# Mutations in a nanobody directed at the chyA carrier domain

The target was the carrier domain of the nonribosomal peptide synthetase chyA from Penicillium rubens.

Target sequence: TPTTQNQRILIQSWAKALGIKSESIMRNDCFFRRGGDSIAAIKMAASLRQQELIISVSDVFKFSTFSDMASVLVKDH

Starting nanobody, numbered sequentially along the chain: QVQLQESGGGLVQAGGSLRLSCAASGSIISLAIITWYRQAPGKQREWVATMMPNGEIIYASSVEGRFTLSRDNAKNTVYLQMNSLKPEDTAVYYCNLAYNLRSYWGQGTQVTVSS

Co-folded model of the target and the binder:
């Protein structure tokens, strides 16, 4: 599906930012409840941009569950 | 080094109000991402509200409409006005400041809402 690759990239970015295993990330997990903070959000957004995926730091707070965050990722064209 | 001091916590009856303060030792409040978190005993830390440097404010859905985040740059202080408090709001509230890829935490202030 068109969101499957974005979800795979997002899982890896969450795992790196949070210092957790990618296999442990569940669809309804909250980034901040899993140990994320503002610095982790900044680093994750930068890592995603390197993969040509755009999310603002404010959007990480607004769409903080994995599923919500995946739904708002935008490809950089 | 930036030091943060939370204050304003206490015991209040349900329906009451409290104003939390987060005072920073440096003049960086307007340049930083300021976030309030809370943690109840036996529960995971919960995000409450965030103020971006550009002034945009985002609230968790559980507190939107009841809590108001503001700042006073002259006093280098951020405030969390908490109205219509519920027993579910009982927690230690922590202020976090993120600036220049560095994160600073206060020691927390206890809020207890009795029914």
């Amino acid at each position: 599906t068109p969101t499957t690759q974005n979800q795979r990239i997002l899982i890896q970015s969450w795992a790196k930012a949070l210092g957790i295993k990618s296999e442990s990330i569940m669809r309804n997990d909250c980034f901040f409840r899993r140990g994320g903070d503002s610095i982790a959000a900044i680093k994750m957004a930068a890592s995603l941009r390197q993969q040509e995926l755009i999310i603002s730091v404010s959007d990480v707070f607004k769409f903080s569950t994995f599923s919500d965050m995946a739904s708002v990722l935008v490809k950089d064209h | 080094q930036v030091q943060l001091q939370e204050s304003g916590g206490g015991l209040v009856q349900a329906g009451g109000s409290l104003r939390l303060s987060c005072a920073a030792s440096g003049s960086i409040i307007s340049l930083a991402i300021i976030t309030w978190y809370r943690q109840a005993p036996g529960k995971q830390r919960e995000w409450v509200a965030t103020m971006m440097p550009n002034g945009e404010i985002i609230y968790a859905s559980s507190v939107e409409g009841r809590f108001t985040l503001s700042r006073d740059n002259a006093k280098n202080t951020v405030y969390l006005q908490m109205n219509s408090l519920k027993p579910e709001d009982t927690a230690v509230y922590y202020c976090n400041l993120a600036y220049n890829l560095r994160s600073y935490w206060g020691q927390g202030t206890q809020v207890t809402v009795s029914s």

All structures and effects described here were predicted by computation, and none was measured in an experiment.

## I58Q and S103N

The first design combined I58Q in CDR2 with S103N in CDR3 and was predicted to weaken binding. Nanobody I58 had rested against target S58 and K62. Glutamine kept both contacts and added a hydrogen bond to S58, while N103 formed one to target D37. However, the salt bridge between nanobody E56 and target K62 disappeared, a loss that may have outweighed the new bonds. Neither mutation was kept.

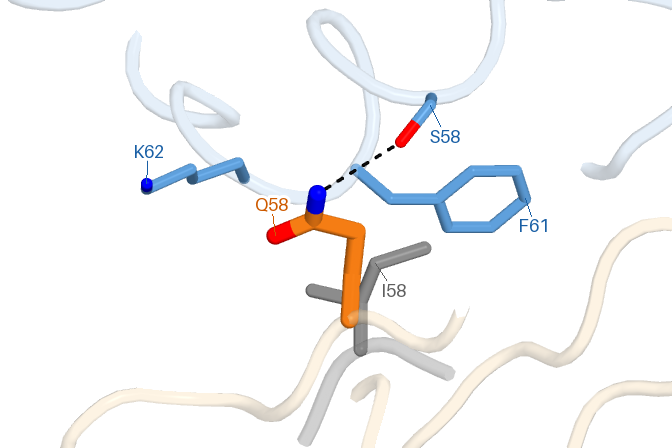
Close-up of I58Q, with the old side chain in gray, the new one in orange and target S58, F61 and K62 in blue. Here and below, any dashes link polar atoms that lie close in one sampled model; the description keeps to bonds found in a majority of the models.

## Y99S

With Y99S in CDR3, the modelled interface deteriorated relative to the starting design. Neither tyrosine nor serine contacted the target consistently, so the effect was probably indirect. Nanobody I58, L101 and S103 gained packing against target F61, I42 and I39, respectively, while nanobody I33 lost target S38 and Q44 lost target R33. The tyrosine, which may help to shape the loop, was retained.

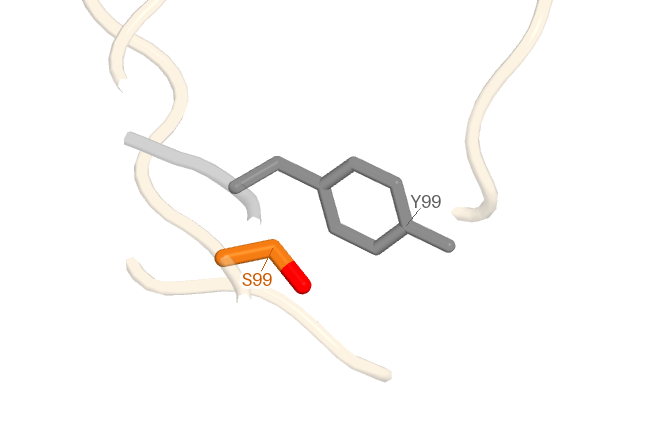
Close-up of Y99S, with no target residue near enough to be drawn.

## N100D

The neighbouring mutation N100D left predicted binding essentially unchanged. It introduced a negative charge with little change of shape, at a CDR3 position that had no lasting contact with the target before or after. It was not adopted.

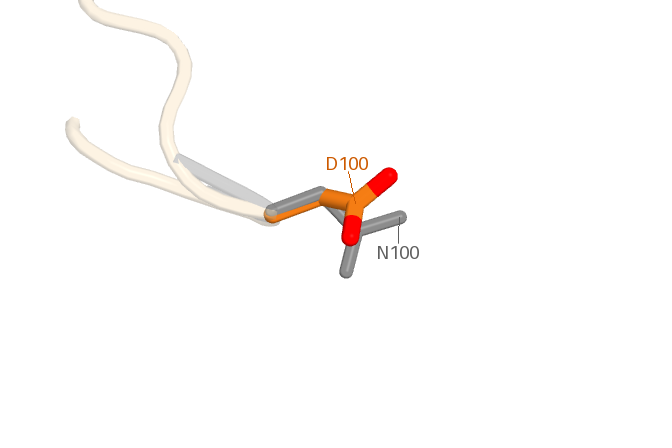
Close-up of N100D, too far from the target for any of its residues to appear.

## R102H

R102H, also in CDR3, made no appreciable difference to the modelled interface. Arginine and histidine each only grazed target I39, suggesting that the long, positively charged side chain contributed little. The starting sequence remained the best design so far.

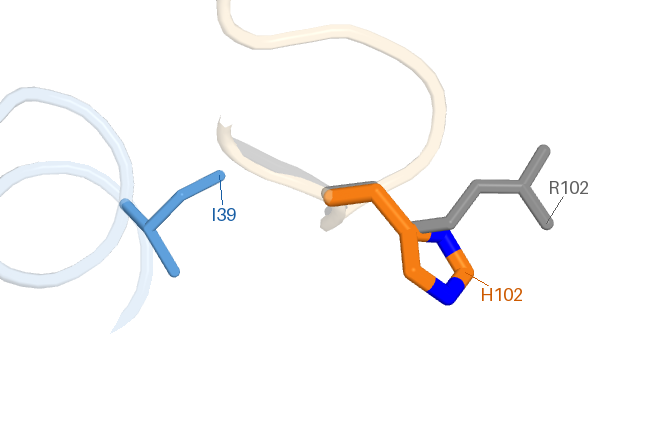
R102H beside target I39.

## E56H

The CDR2 mutation E56H was predicted to weaken binding greatly. Glutamate had formed a salt bridge with target K62, whereas the histidine design could not be placed on the target with confidence. Histidine offers lysine no negative charge, so the loss of that pairing was the likely cause. E56 was retained.

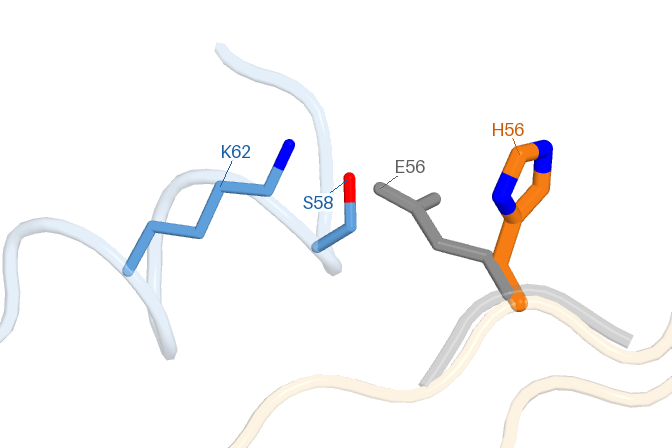
E56H with target S58 and K62, shown with the variant superimposed on the earlier design's pose.

## I33Q

The modelled interface deteriorated sharply with I33Q in CDR1. The isoleucine had packed against S38 and I42 on a target helix, and with glutamine no reliable binding arrangement emerged. A flexible, polar amide was probably a poor substitute for a branched hydrocarbon next to target I42. The mutation was discarded.

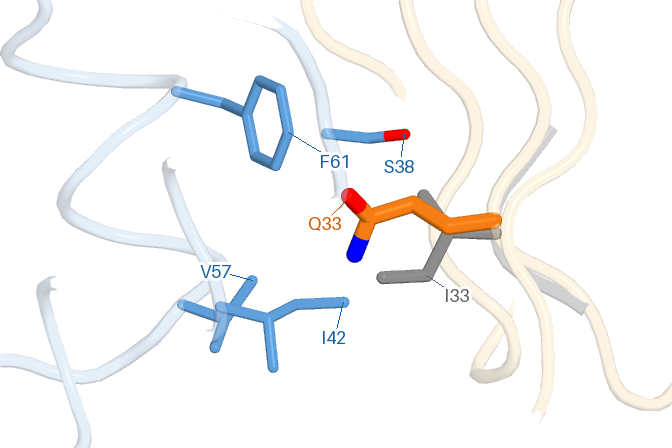
I33Q among target S38, I42, V57 and F61.

## I58V and R102E

Together, I58V and R102E were predicted to weaken binding. The shorter valine gave up the packing on target S58 and K62 and merely brushed S58 and F61, while E102, like arginine, hardly reached target I39. Nanobody T35 gained contact with target F61, but W47 lost target F32 and E56 lost its salt bridge to K62. The contacts pointed towards position 58, although the mutations were not separated. Both were dropped.

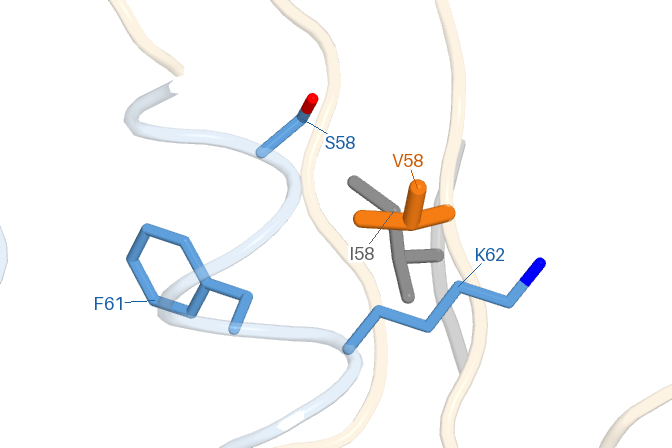
I58V facing target S58, F61 and K62.

## A98L and L101G

Pairing A98L with L101G in CDR3 caused a large deterioration of the modelled interface. A98 had sat against target I39, and L101 had lightly touched I39 and I42, but the new design's position was too uncertain to assign contacts. Leucine may have crowded a space suited to alanine, or glycine may have loosened the loop. Neither was carried forward.

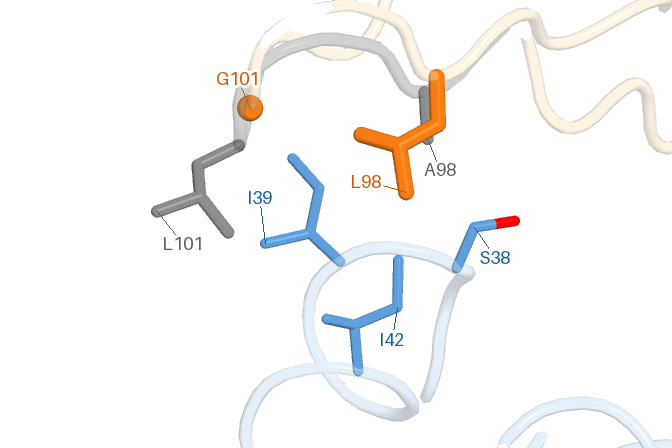
A98L and L101G with target S38, I39 and I42.

## N96I

N96I, at the base of CDR3, was predicted to weaken binding severely. Asparagine had made only marginal contact with target S38, yet the isoleucine design had no dependable placement on the target. So faint a contact did not explain the result, and a role for N96 in supporting the loop remained a conjecture. The asparagine stayed.

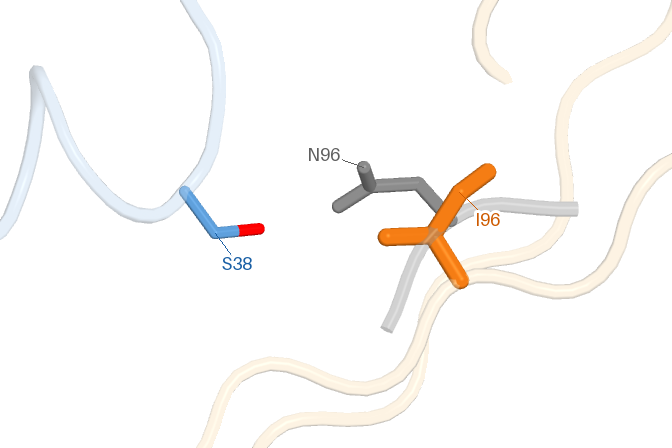
N96I next to target S38.

## A98P and L101I

When A98P was combined with L101I, the modelled interface deteriorated markedly. The original residues had lain against or near the helix bearing target I39 and I42, whereas this design gave no trustworthy complex. Proline restricts the backbone and isoleucine branches close to it, so either could have distorted CDR3. Both were discarded, and since positions 98 and 101 had again changed together, their effects could not be distinguished.

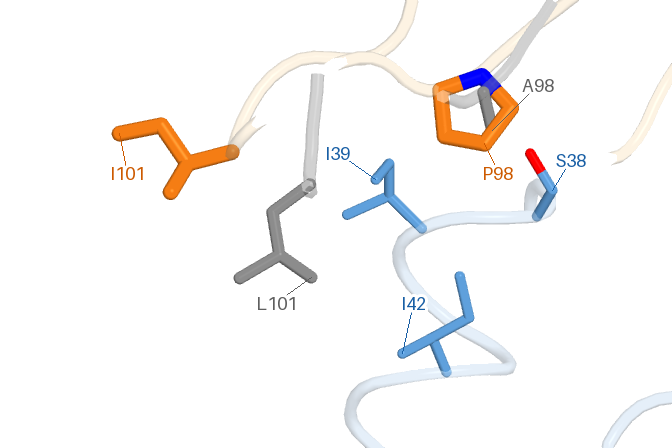
A98P and L101I alongside target S38, I39 and I42.

## S103G

S103G in CDR3 was predicted to strengthen binding. Serine had skimmed target D37 and I39, and glycine kept only the slight contact with I39. Elsewhere, framework residue Q44 gained a hydrogen bond to the backbone of target R33, while nanobody I33 lost its packing on target S38. Because glycine added no contact of its own, the smaller, more flexible residue may have let the nanobody settle more favorably. This became the best design so far.

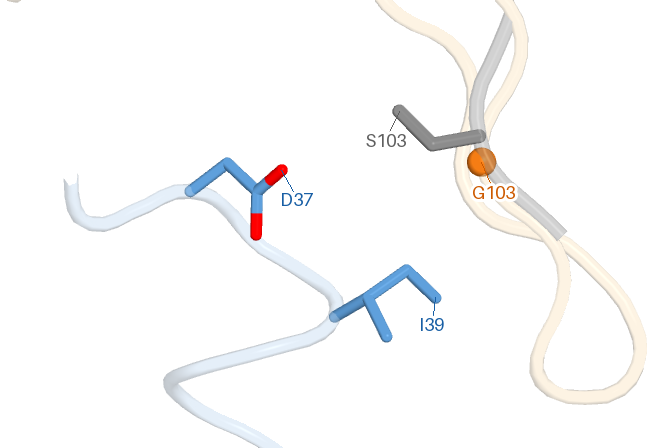
S103G near target D37 and I39.

## I58N and R102M

Added to the S103G design, I58N and R102M made the modelled interface deteriorate. I58 had packed against target S58, F61 and K62 in this background, and asparagine replaced that packing with a hydrogen bond to S58. M102 stayed at the fringe of target I39. The salt bridge from nanobody E56 to target K62 was lost again, suggesting that a polar bond could not stand in for the isoleucine's fit. Neither mutation was retained.

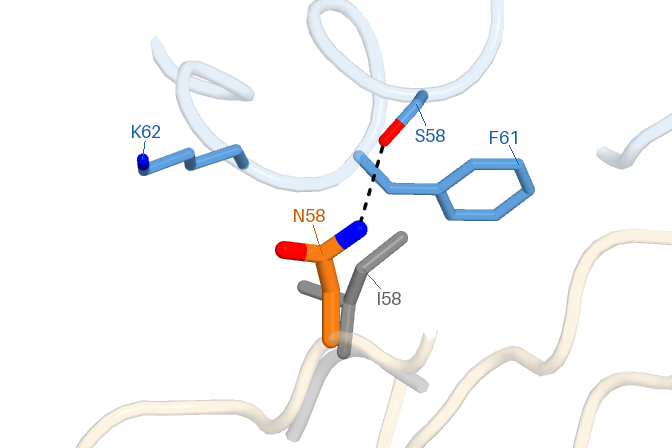
I58N with target S58, F61 and K62.

## T50G and R102F

A design carrying T50G in CDR2 and R102F in CDR3 was predicted to bind much more weakly than the best design so far. Threonine had lain against target F61, which glycine no longer reached, while F102 only grazed target I39. New packing of nanobody I33, T35 and L101 on target V57, F61 and K43, respectively, did not compensate. Removing the side chain beside F61 was a plausible cause, though R102F could not be excluded. Both were set aside.

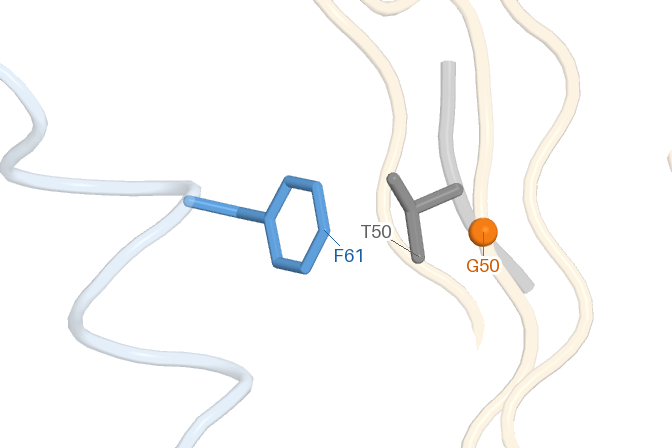
T50G opposite target F61.

## Y99S in the S103G background

Y99S was tried again, now alongside G103, and was once more predicted to weaken binding. Position 99 had no persistent target contact with either side chain, so direct interactions offered no explanation. The recurrence supported a structural role for the tyrosine, which was kept.

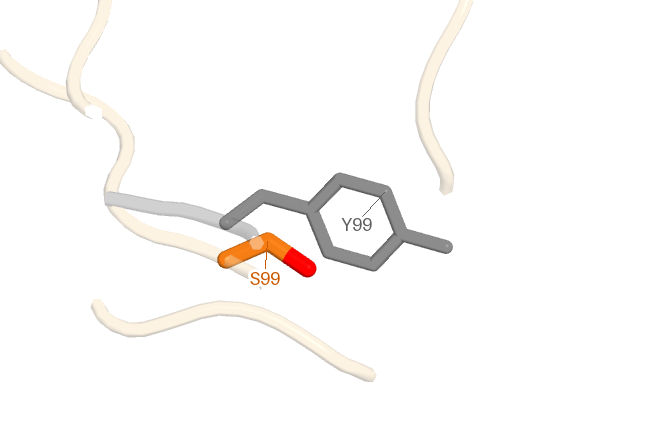
Close-up of Y99S, with no target residue within drawing range.

## T50M and R102N

With T50M and R102N together, the modelled interface improved. Methionine preserved the contact with target F61 and extended to S58, whereas N102 remained barely in touch with target I39. In addition, nanobody I33 packed against target V57, T35 met target F61, and framework Y37 formed a hydrogen bond to target S38. A nonpolar side chain plausibly suited the F61 ring, but this comparison alone could not apportion the gain. Both mutations joined S103G in the best design so far.

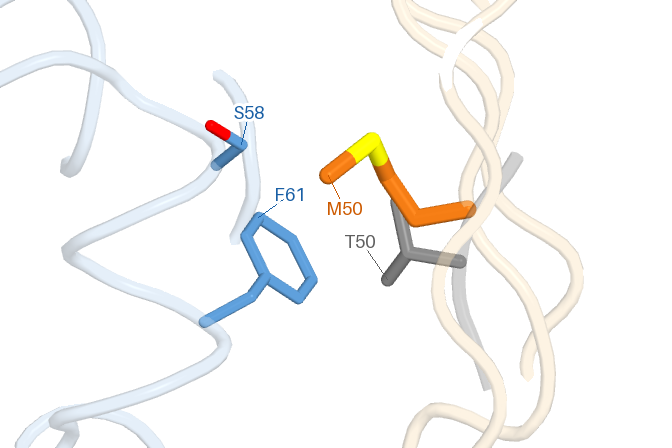
T50M beside target S58 and F61.

## I58W

On this new background, I58W was predicted to weaken binding substantially. Tryptophan still lay against target S58 and K62, but nanobody E56 lost both its hydrogen bond to S58 and its salt bridge to K62, and M52 lost target V57. A new salt bridge between nanobody E46 and target R33 did not offset this. The bulky ring probably displaced its CDR2 neighbours, and the mutation was rejected.

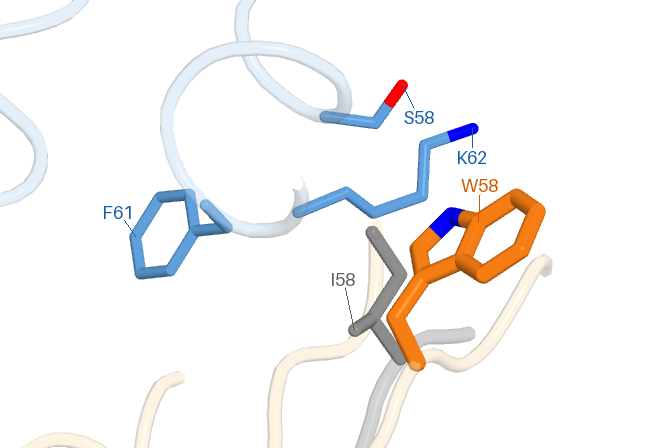
I58W against target S58, F61 and K62.

## I29V and I34V

The CDR1 mutations I29V and I34V left the modelled interface about as good as before. Neither position engaged the target steadily as isoleucine or as valine, and shortening each side chain by one carbon appeared to be tolerated. The best design so far kept both isoleucines.

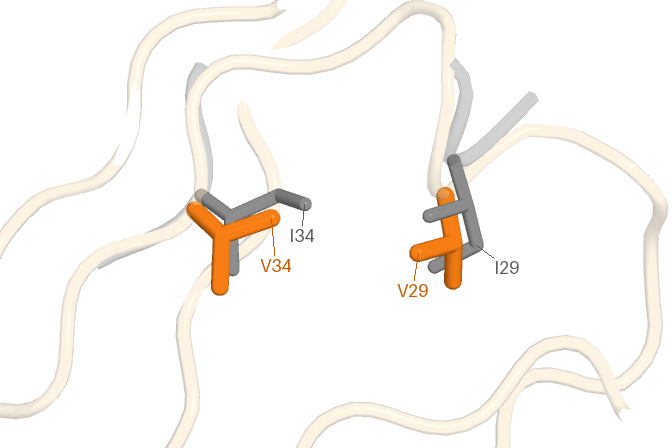
I29V and I34V, with no target residue close enough to show.

## M50T

The reversion M50T was predicted to weaken binding. Threonine maintained the packing on target F61 but lacked methionine's contact with target S58. Because N102 stayed in place, this design isolated position 50 and suggested that methionine had contributed to the earlier joint gain, through either its reach or its less polar character. The reversion was not kept.

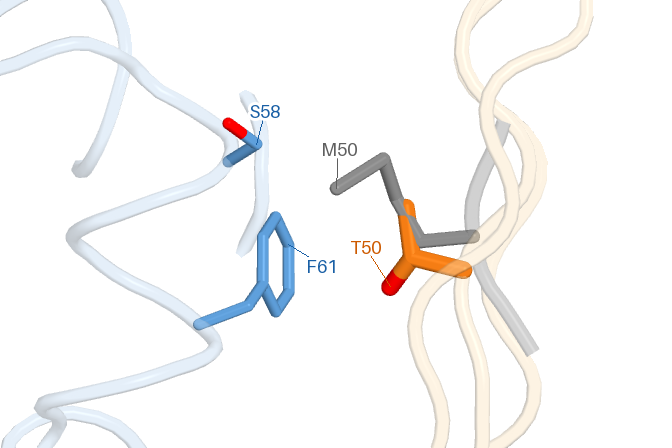
M50T with target S58 and F61.

## M50P

M50P was predicted to strengthen binding over the best design so far. Proline packed against target F61 without reaching S58, so methionine's extra reach was evidently dispensable. Nanobody M52 and I58 now also closed onto F61, and framework W105 met target D37, although T35 lost its F61 contact. Proline and methionine both present a nonpolar surface without threonine's hydroxyl, and the compact, rigid ring may further have helped CDR2 gather around F61. The mutation was kept.

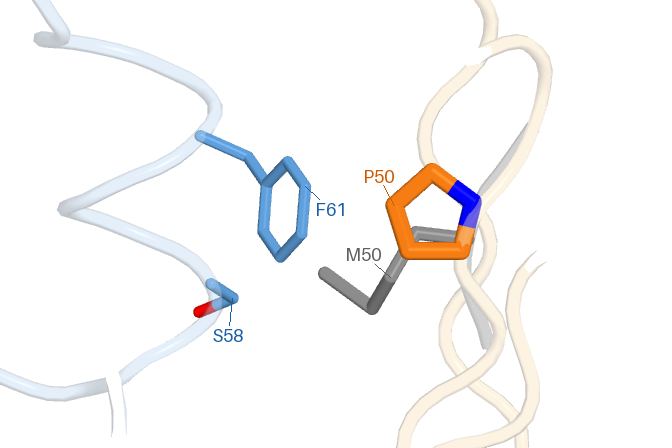
M50P near target S58 and F61.

## The design with T50P, R102N and S103G

The best design overall differed from the start by T50P, R102N and S103G. Its modelled interface was greatly improved and was predicted with confidence.

Final nanobody: QVQLQESGGGLVQAGGSLRLSCAASGSIISLAIITWYRQAPGKQREWVAPMMPNGEIIYASSVEGRFTLSRDNAKNTVYLQMNSLKPEDTAVYYCNLAYNLNGYWGQGTQVTVSS

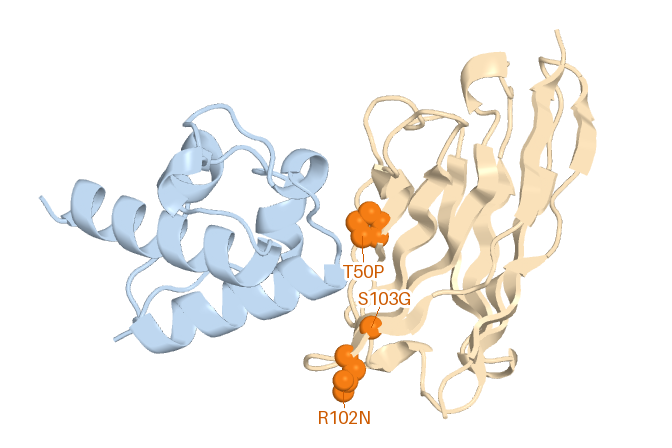
The whole final complex, with the target in pale blue, the nanobody in pale orange and the side chains that differ from the start as orange spheres.

## What the predictions favored against this target

The predictions favored close, nonpolar packing around target F61, supplied by nanobody W47, P50, M52 and I58, with W47 also covering target F32 and M52 reaching V57 and S58. At position 50, proline fared best, followed by methionine and then threonine. Beside this patch, the models favored an acidic E56, paired with target K62 and hydrogen-bonded to target S58. Isoleucine at nanobody position 58 appeared to support that arrangement, since every design that replaced it, whether with a smaller, larger or more polar residue, lost the salt bridge.

Along the target helix bearing S38, I39, I42 and K43, the favored design used hydrophobic I33 and L101 and the small A98 for packing, while T35 and Y37 supplied hydroxyl groups to target S38. Framework Y37 and W105 rested on target loop residue D37, and Q44 bonded to the backbone of target R33. In CDR3, glycine was preferred to serine at position 103, whereas the mild changes at 29, 34 and 100, and histidine at 102, were neutral. No separate benefit was established for N102.

The predictions argued against removing the charge at nanobody position 56, placing a polar residue at 33, or trading the fit of I58 for bulk or a hydrogen bond. They also favored keeping N96 and Y99, despite their scant contact with the target. Glycine at 50 and replacements of A98 and L101 were disfavored as well, although that evidence came only from paired mutations.